# Tuning a minibinder against the MGS-like domain of carbamoyl phosphate synthase

The target is the MGS-like domain of the carbamoyl phosphate synthase large chain from Lachnoclostridium phytofermentans.

Target sequence: INLPKHKKMILTVKDADKLEAVSVGRRFKALGYEIYATRSTARVLKENGVDAIPVQKVDGESPTILDLLLGHEIDLVVDTPTQGRDKSRDGFVIRRMSIETGVTCLTSLDTANALLTSLENVADGELSLIDIARI

Starting binder, 74 residues: QKEKLKKLLKEILLKAFLHFIKLHQEFMYFFYKEYDGGDGGEYDFFDVESDFEPFEPFFTYIFKGLMDEIEKIQ

The two are predicted to dock like this:
Amino acid sequence: INLPKHKKMILTVKDADKLEAVSVGRRFKALGYEIYATRSTARVLKENGVDAIPVQKVDGESPTILDLLLGHEIDLVVDTPTQGRDKSRDGFVIRRMSIETGVTCLTSLDTANALLTSLENVADGELSLIDIARI
Amino acid sequence: QKEKLKKLLKEILLKAFLHFIKLHQEFMYFFYKEYDGGDGGEYDFFDVESDFEPFEPFFTYIFKGLMDEIEKIQ
Repeated sequence: INLPKHKKMILTVKDADKLEAVSVGRRFKALGYEIYATRSTARVLKENGVDAIPVQKVDGESPTILDLLLGHEIDLVVDTPTQGRDKSRDGFVIRRMSIETGVTCLTSLDTANALLTSLENVADGELSLIDIARI
Repeated sequence: QKEKLKKLLKEILLKAFLHFIKLHQEFMYFFYKEYDGGDGGEYDFFDVESDFEPFEPFFTYIFKGLMDEIEKIQ
């Protein structure tokens, strides 16, 4: 379990969360994160001044979210699932793959905000001095 | 002195919080494999997520409370 080494993250949220995701995305960008987002999430982020790289979830033009996870360059996934029990939804595959590749995956924006508050309170340089990312 | 202590405590708490998140995800995956492996029926990964969904907000609530208490240290 490591704090971010590459400062690259995936942000994909259900429609109800898209406006709150703007705030979350802005705060991660301020911390130096590069954001990859699904097309609808990326559109909302860009419309609100938060730069994000649009990507497809599983299939489509490379790199997909699945490709990025398998490439081991993603430090964090924030994926708020839609309601329902549809096993064919790409979000299920992404959350499963996050676990299988050892990437921390948050499923609530409340959790993402709590993490952001903690990261904002701890200077990045001070973390490197203590090296708390190495457990 | 006290500001250094607060910072150290916050860093320890952050590390513990990340460990809990990771452990929670590993338990979800472990239970998914145990329950979805045999029948394809009523209990699958969505059921695992539903059963464990309250834990993430619960841990987050505790984490926020502890961060707030650390900030109050004189």

The site spans the target's helical stretches around Arg95 and Ala114, plus loops that include Lys87 and Thr107. All structures and outcomes here come from prediction, with nothing measured at the bench.

Each variant carries substitutions in the binder and is compared with the parent, the best design so far. The first parent is the starting binder, which cannot be placed reliably on the target.

## 1. What about valine in place of Glu11, tryptophan in place of His19 and phenylalanine in place of Tyr29?

Prediction: The variant ranks about level with the parent, which stays. All three substitutions make the binder's first helix more hydrophobic, but its position on the target remains uncertain.

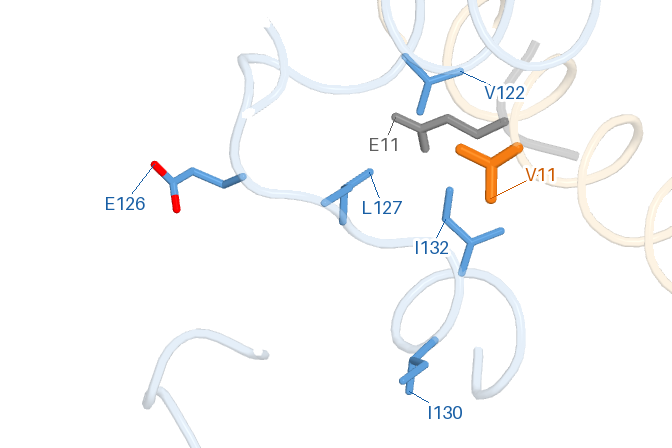
Valine in place of Glu11 near target Val122, Leu127 and Ile132, with the old side chain gray, the new one orange and target residues blue. The close-ups each come from a single predicted structure, whose polar contacts are dashed; a bond that most other predictions lack is treated as absent in the text.

## 2. What does histidine in place of Gln25 do?

Prediction: Binding is expected to stay much the same. In the first helix, His25 touches target Ile99 and Cys105 and hydrogen-bonds to the Cys105 backbone. These contacts bring no clear advantage, so Gln25 stays.

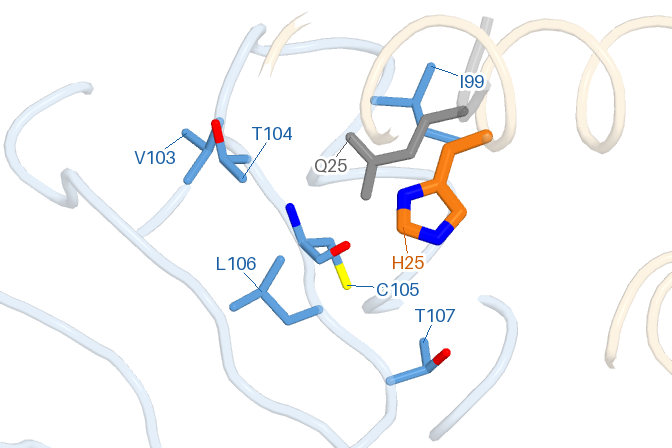
Histidine in place of Gln25, with target Ile99 and Val103 through Thr107.

## 3. How about serine in place of Lys10, isoleucine in place of Phe17 and tyrosine in place of His19?

Prediction: The trio is predicted to be harmless but no help, and is set aside. Along the first helix, Ser10 hydrogen-bonds to target Asn121, Ile17 meets target Ala114 and Tyr19 reaches target Ile1.

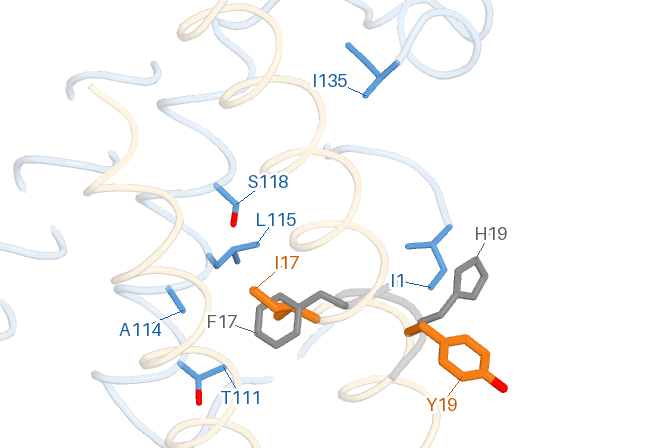
Isoleucine in place of Phe17 and tyrosine in place of His19, with target Ile1, Ala114, Leu115 and Ile135.

## 4. What happens with asparagine in place of Ser50?

Prediction: This substitution is predicted to improve binding, and the variant becomes the parent. Where the old design had no dependable placement, Asn50 in the second helix rests against target Gly84 and hydrogen-bonds to Lys87. Its amide probably reaches this loop more easily than serine's short hydroxyl.

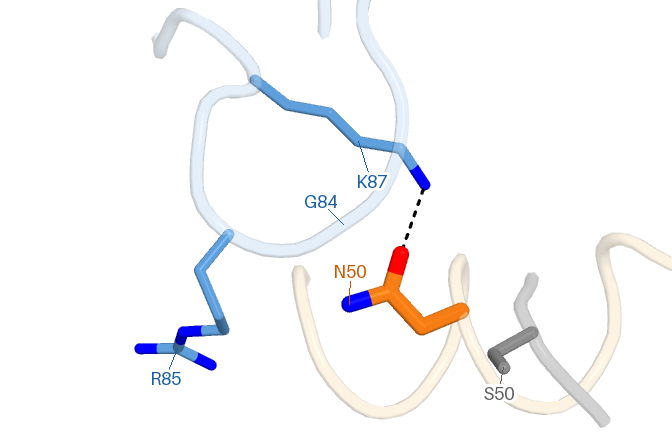
Asparagine in place of Ser50, with target Gly84, Arg85 and Lys87.

## 5. What comes of glutamate in place of Asp47?

Prediction: It ranks lower, so Asp47 stays. The second-helix aspartate has no consistent target partner in this parent, yet lengthening it by one carbon leaves the binder's placement uncertain. The contacts do not explain why.

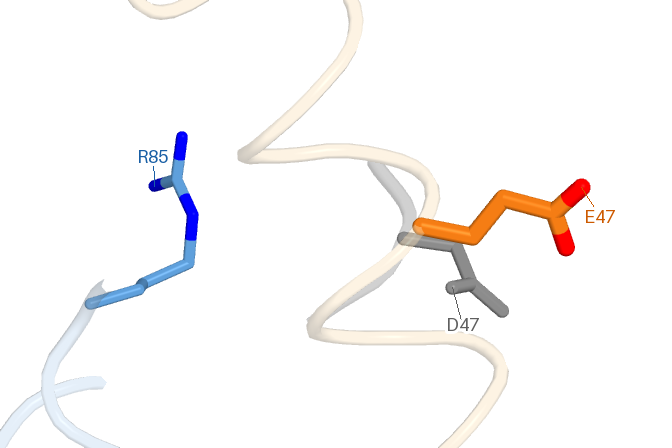
Glutamate in place of Asp47, with target Arg85.

## 6. What about leucine in place of Asn50 and histidine in place of Lys64?

Prediction: The pair is predicted to be harmful and is dropped. No reliable placement remains. Leucine cannot reproduce Asn50's hydrogen bond to target Lys87, and mostly neutral histidine is a poor stand-in for Lys64, which forms a salt bridge to target Asp110. Either second-helix change could be responsible.

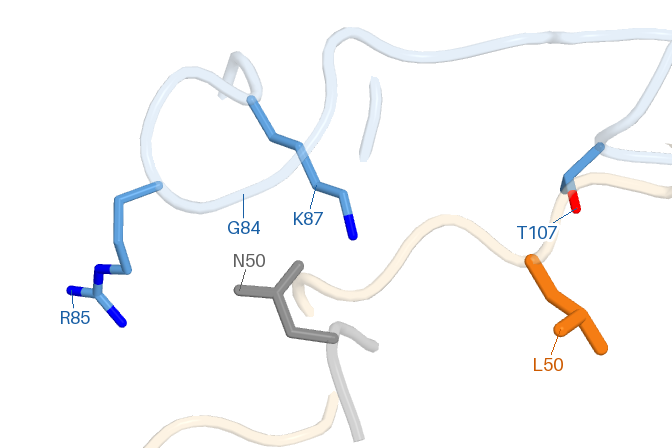
Leucine in place of Asn50, laid onto the parent's pose, with target Gly84, Arg85, Lys87 and Thr107.

## 7. How do valine in place of His19, serine in place of Asn50 and tyrosine in place of Glu56 fare?

Prediction: Together they are predicted to impair binding, so the parent stands. The binder's position becomes uncertain again. His19 has no regular partner to lose, but Ser50 undoes the earlier gain. Glu56, in the second helix, hydrogen-bonds to the target's Thr107 and Ser108 backbone and to the Thr107 and Thr111 side chains, a network tyrosine is unlikely to match.

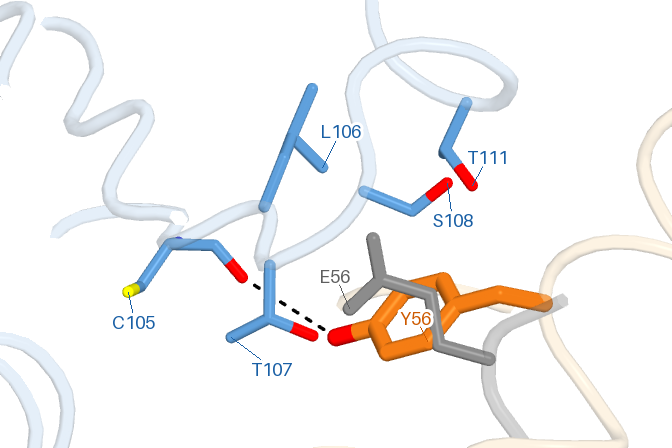
Tyrosine in place of Glu56, with target Cys105 through Ser108 and Thr111.

## 8. What follows from tyrosine in place of Lys10 and methionine in place of Phe17?

Prediction: This variant ranks far higher and becomes the parent. Lys10 has no lasting contact, whereas Tyr10 lies against target Thr117, Ser118 and Asn121. Position 17 moves from target Thr111 to Ala114 and Leu115.

The binder shifts, bringing its Leu14, His19 and Ile21 against target Leu119, Ile1 and Thr104, respectively, while its Tyr32 and Phe63 lose contacts. A broad ring and a flexible methionine may seat the first helix better, though their separate contributions are unknown.

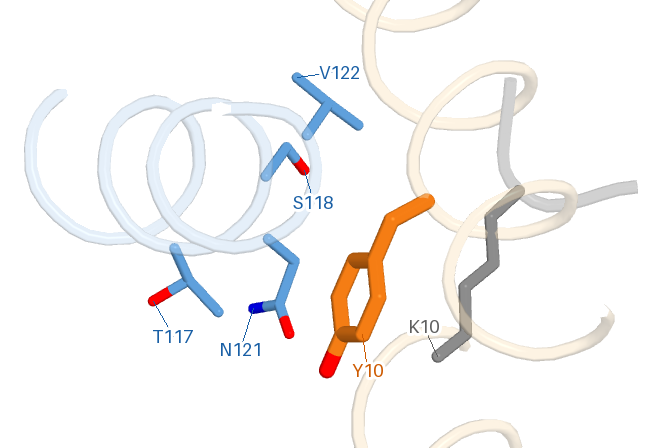
Tyrosine in place of Lys10, with target Thr117, Ser118, Asn121 and Val122.

## 9. What about aspartate in place of Lys22, glutamine in place of Glu56 and histidine in place of Met67?

Prediction: The combination ranks lower and is discarded. Position 22 only grazes the target either way. Gln56 hydrogen-bonds to the target backbone at Cys105 and Thr107 but loses glutamate's bonds to Ser108 and both threonine side chains. His67 keeps methionine's contacts with target Ala114 and Thr117 and adds a hydrogen bond to Ser118. No single culprit can be identified.

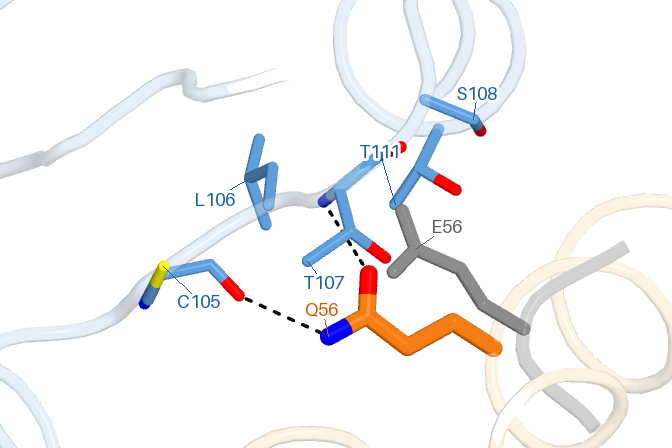
Glutamine in place of Glu56, with target Cys105 through Ser108 and Thr111.

## 10. What does serine in place of Glu49 do?

Prediction: It is predicted to impair binding, and Glu49 stays. This second-helix glutamate forms a salt bridge with target Arg95, while short, neutral serine finds no steady partner. The binder's Asn50 also loses its hydrogen bond to target Lys87, suggesting that Glu49 steadies its neighbor.

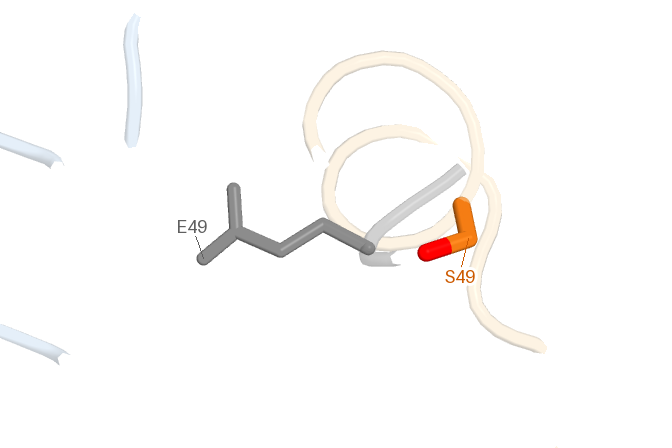
Serine in place of Glu49, with the parent laid onto the new pose and no target residue close enough to draw.

## 11. How about tyrosine in place of Leu13 and threonine in place of Ile21?

Prediction: The pair is predicted to be very harmful and is dropped. The binder no longer has a reliable placement. In the parent's first helix, Leu13 just brushes target Ser118, and Ile21 sits against Thr104 and Leu106. Tyrosine may crowd the interface, or threonine may offer too little hydrophobic surface.

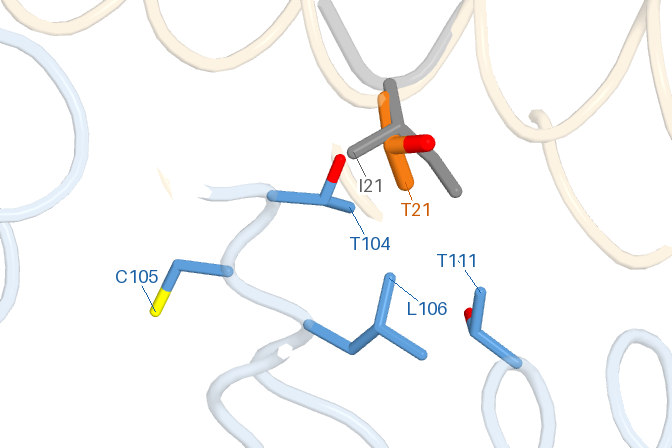
Threonine in place of Ile21, with target Thr104, Cys105, Leu106 and Thr111.

## 12. What happens with glutamine in place of Glu56 on its own?

Prediction: It is predicted to be harmless, with no gain, so Glu56 stays. Gln56 loses the bonds to target Ser108 and Thr111 but hydrogen-bonds to Thr107 and the Cys105 backbone. Charge seems dispensable here, so variant 9 probably suffers from its other substitutions or their combination.

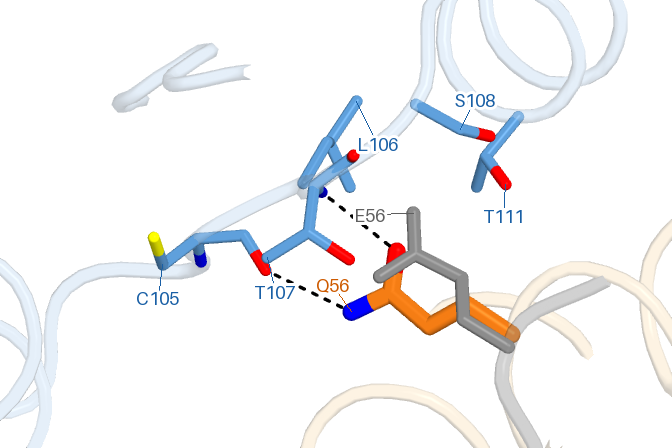
Glutamine as the sole substitution, in place of Glu56, with target Cys105 through Ser108 and Thr111.

## 13. What about glutamate in place of Lys7 and leucine in place of Tyr29?

Prediction: These first-helix substitutions are predicted to be helpful, and both carry forward. Position 7 gives up a salt bridge to target Asp124 and only skims Asn121 through Ala123. Leu29 keeps tyrosine's contacts with target Ile99 and Glu100, minus the hydrogen bond to Glu100. The contacts, mostly losses, do not account for the gain.

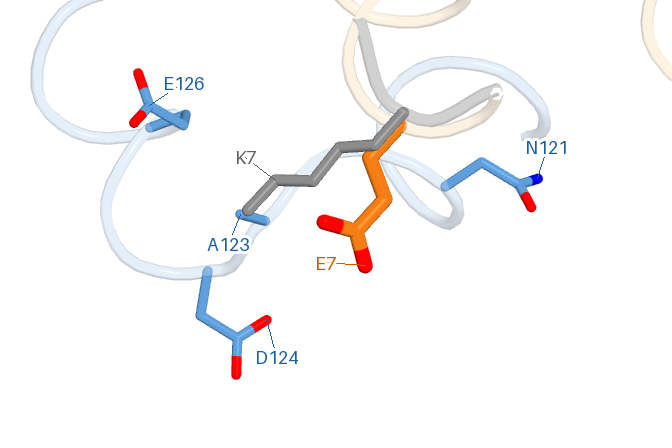
Glutamate in place of Lys7, with target Asn121, Ala123, Asp124 and Glu126.

## 14. How do glutamate in place of Met28, tyrosine in place of Lys64 and leucine in place of Met67 fare?

Prediction: The variant ranks far lower, and the parent stands. Position 28 trades contact with target Ile99 for a salt bridge to Arg95. Tyr64 hydrogen-bonds to the target backbone at Asp110 and Ala114, which lysine only grazes in this parent, and Leu67 keeps methionine's partners. However, the binder shifts and its Tyr10 leaves target Thr117 and Ser118, which may outweigh the new bonds.

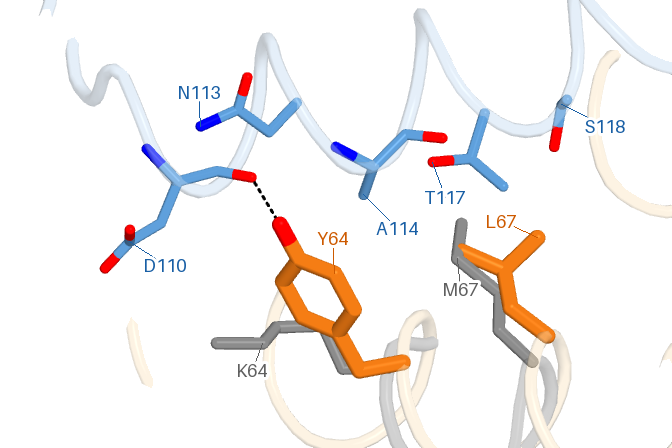
Leucine in place of Met67 and tyrosine in place of Lys64, with target Asp110, Ala114, Thr117 and Ser118.

## 15. What comes of leucine in place of Glu7 and tryptophan in place of Gln25?

Prediction: Modelled binding is much worse, so neither is kept. Leu7 reaches target Gly125 and Leu127. Gln25 hydrogen-bonds to the target backbone at both Val103 and Cys105, whereas Trp25 keeps only the Cys105 bond and adds contact with Thr107. A slim amide may suit this backbone better than a bulky ring, though Leu7 could share the blame.

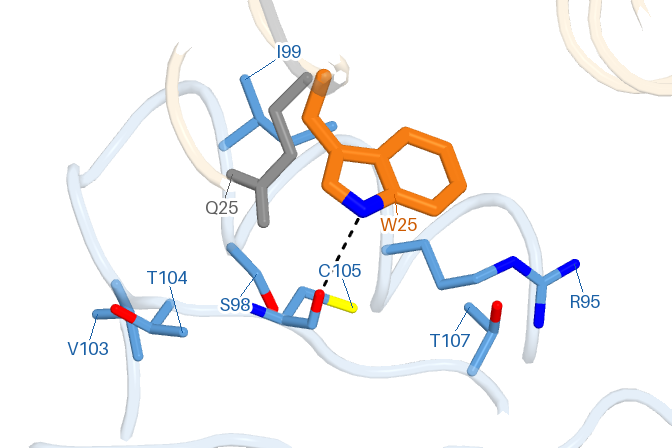
Tryptophan in place of Gln25, with target Ile99, Val103, Cys105 and Thr107.

## 16. What about lysine in place of Leu8, with isoleucine in place of both Phe46 and Glu53?

Prediction: The set is predicted to improve binding and gives the next parent. Position 8 has no steady target contact before or after. In the second helix, Ile46 stays against target Arg85 but leaves Phe92, and position 53 swaps a hydrogen bond to target Gln83 for contact with Thr107. The binder's Asn50 also gains a bond to the target's Gly84 backbone. A closer fit along these loops is plausible, but no substitution is tested alone.

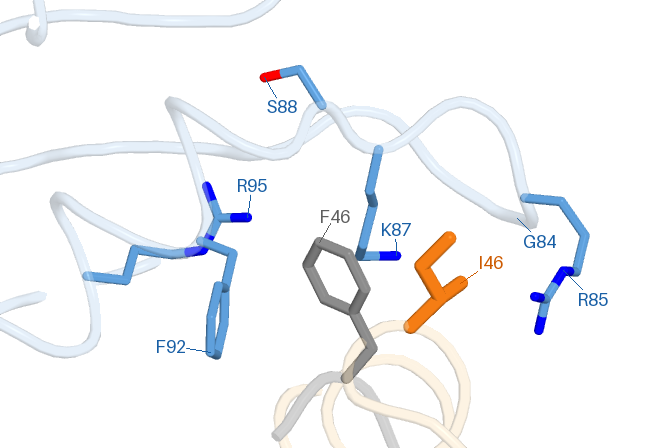
Isoleucine in place of Phe46, with target Arg85, Lys87, Phe92 and Arg95.

## 17. What does serine in place of Glu49 do in this parent?

Prediction: A large loss of binding is predicted, so Glu49 stays. Serine gives up both the salt bridge to target Arg95 and the contact with Lys87. The binder's Asp44 also loses its salt bridge to target Arg85, again suggesting that Glu49 supports the surrounding interface.

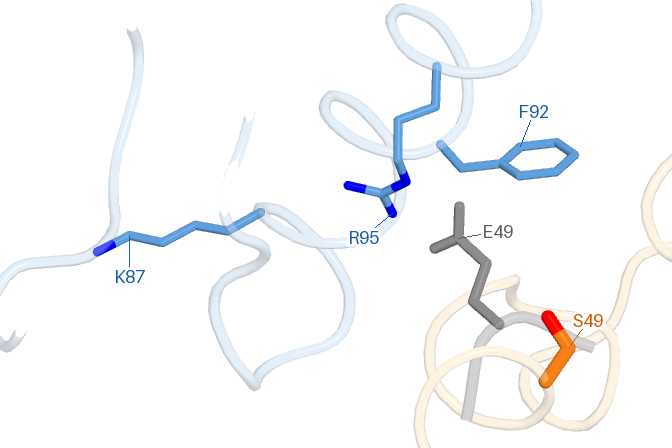
Serine in place of Glu49, with target Lys87, Phe92 and Arg95.

## 18. How about leucine in place of both Phe45 and Met67?

Prediction: This variant ranks lower and is dropped. Smaller Leu45 still touches target Phe92 but no longer Arg89. Leu67 retains target Ala114 and Thr117, yet the binder's Tyr10 loses Thr117 and Ser118, as in variant 14. Branched leucine at 67 may disturb Tyr10, although neither variant isolates it.

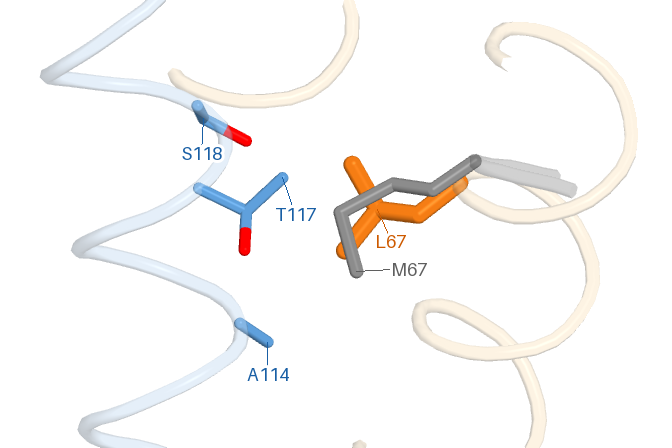
Leucine in place of Met67, with target Ala114, Thr117 and Ser118.

## 19. What happens with glutamate in place of Met28 and serine in place of Glu49?

Prediction: The pair is predicted to impair binding, and the parent stands. Met28 only brushes target Ile99, while Glu28 lies against it and takes over the salt bridge to Arg95. Ser49 touches target Phe92 instead. The loss is smaller than with Ser49 alone, suggesting partial compensation, but the binder's Asp36 and Asp44 lose their salt bridges to target Arg96 and Arg85.

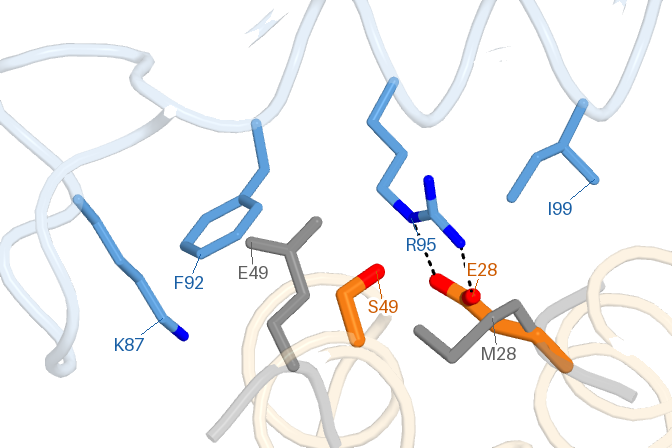
Serine in place of Glu49 and glutamate in place of Met28, with target Lys87, Phe92, Arg95 and Ile99.

## What the predictions favor

The best design is variant 16, which ranks far higher than the start and has a confidently modelled interface. It carries Glu7, Lys8, Tyr10, Met17, Leu29, Ile46, Asn50 and Ile53.

Final binder: QKEKLKEKLYEILLKAMLHFIKLHQEFMLFFYKEYDGGDGGEYDFIDVENDFIPFEPFFTYIFKGLMDEIEKIQ

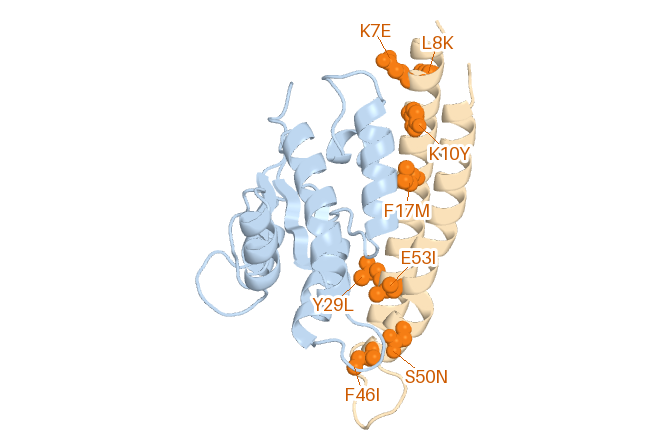
The final complex, with the target pale blue, the binder pale orange and side chains that differ from the start as orange spheres.

On the binder's first helix, the predictions favor an aromatic residue at 10 against target Thr117 through Asn121, and hydrophobic side chains at 14, 17, 18 and 21 covering target Leu106, Leu115, Leu119, Leu129 and Ile132. Glutamine at 25 reads the target's exposed backbone, and Leu29 rests on target Ile99.

The target's basic patch suits acids. Binder Glu49 pairs with target Arg95 and has the clearest support, while the binder's Asp36 meets target Arg96 and its Asp44 and Asp47 meet target Arg85. Along the second helix, the predictions favor asparagine at 50 for the target's Gly84 to Lys87 loop, and glutamate or glutamine at 56 for its Thr107 loop. Binder Phe45, Ile53, Lys64 and Met67 complete this face.

The predictions argue against serine at 49 or 50 and glutamate at 47. Tryptophan at 25, threonine at 21, glutamate at 28 and leucine at 67 are also suspect, though each is seen only alongside other substitutions. A new contact is a poor bargain when it appears to cost established ones elsewhere.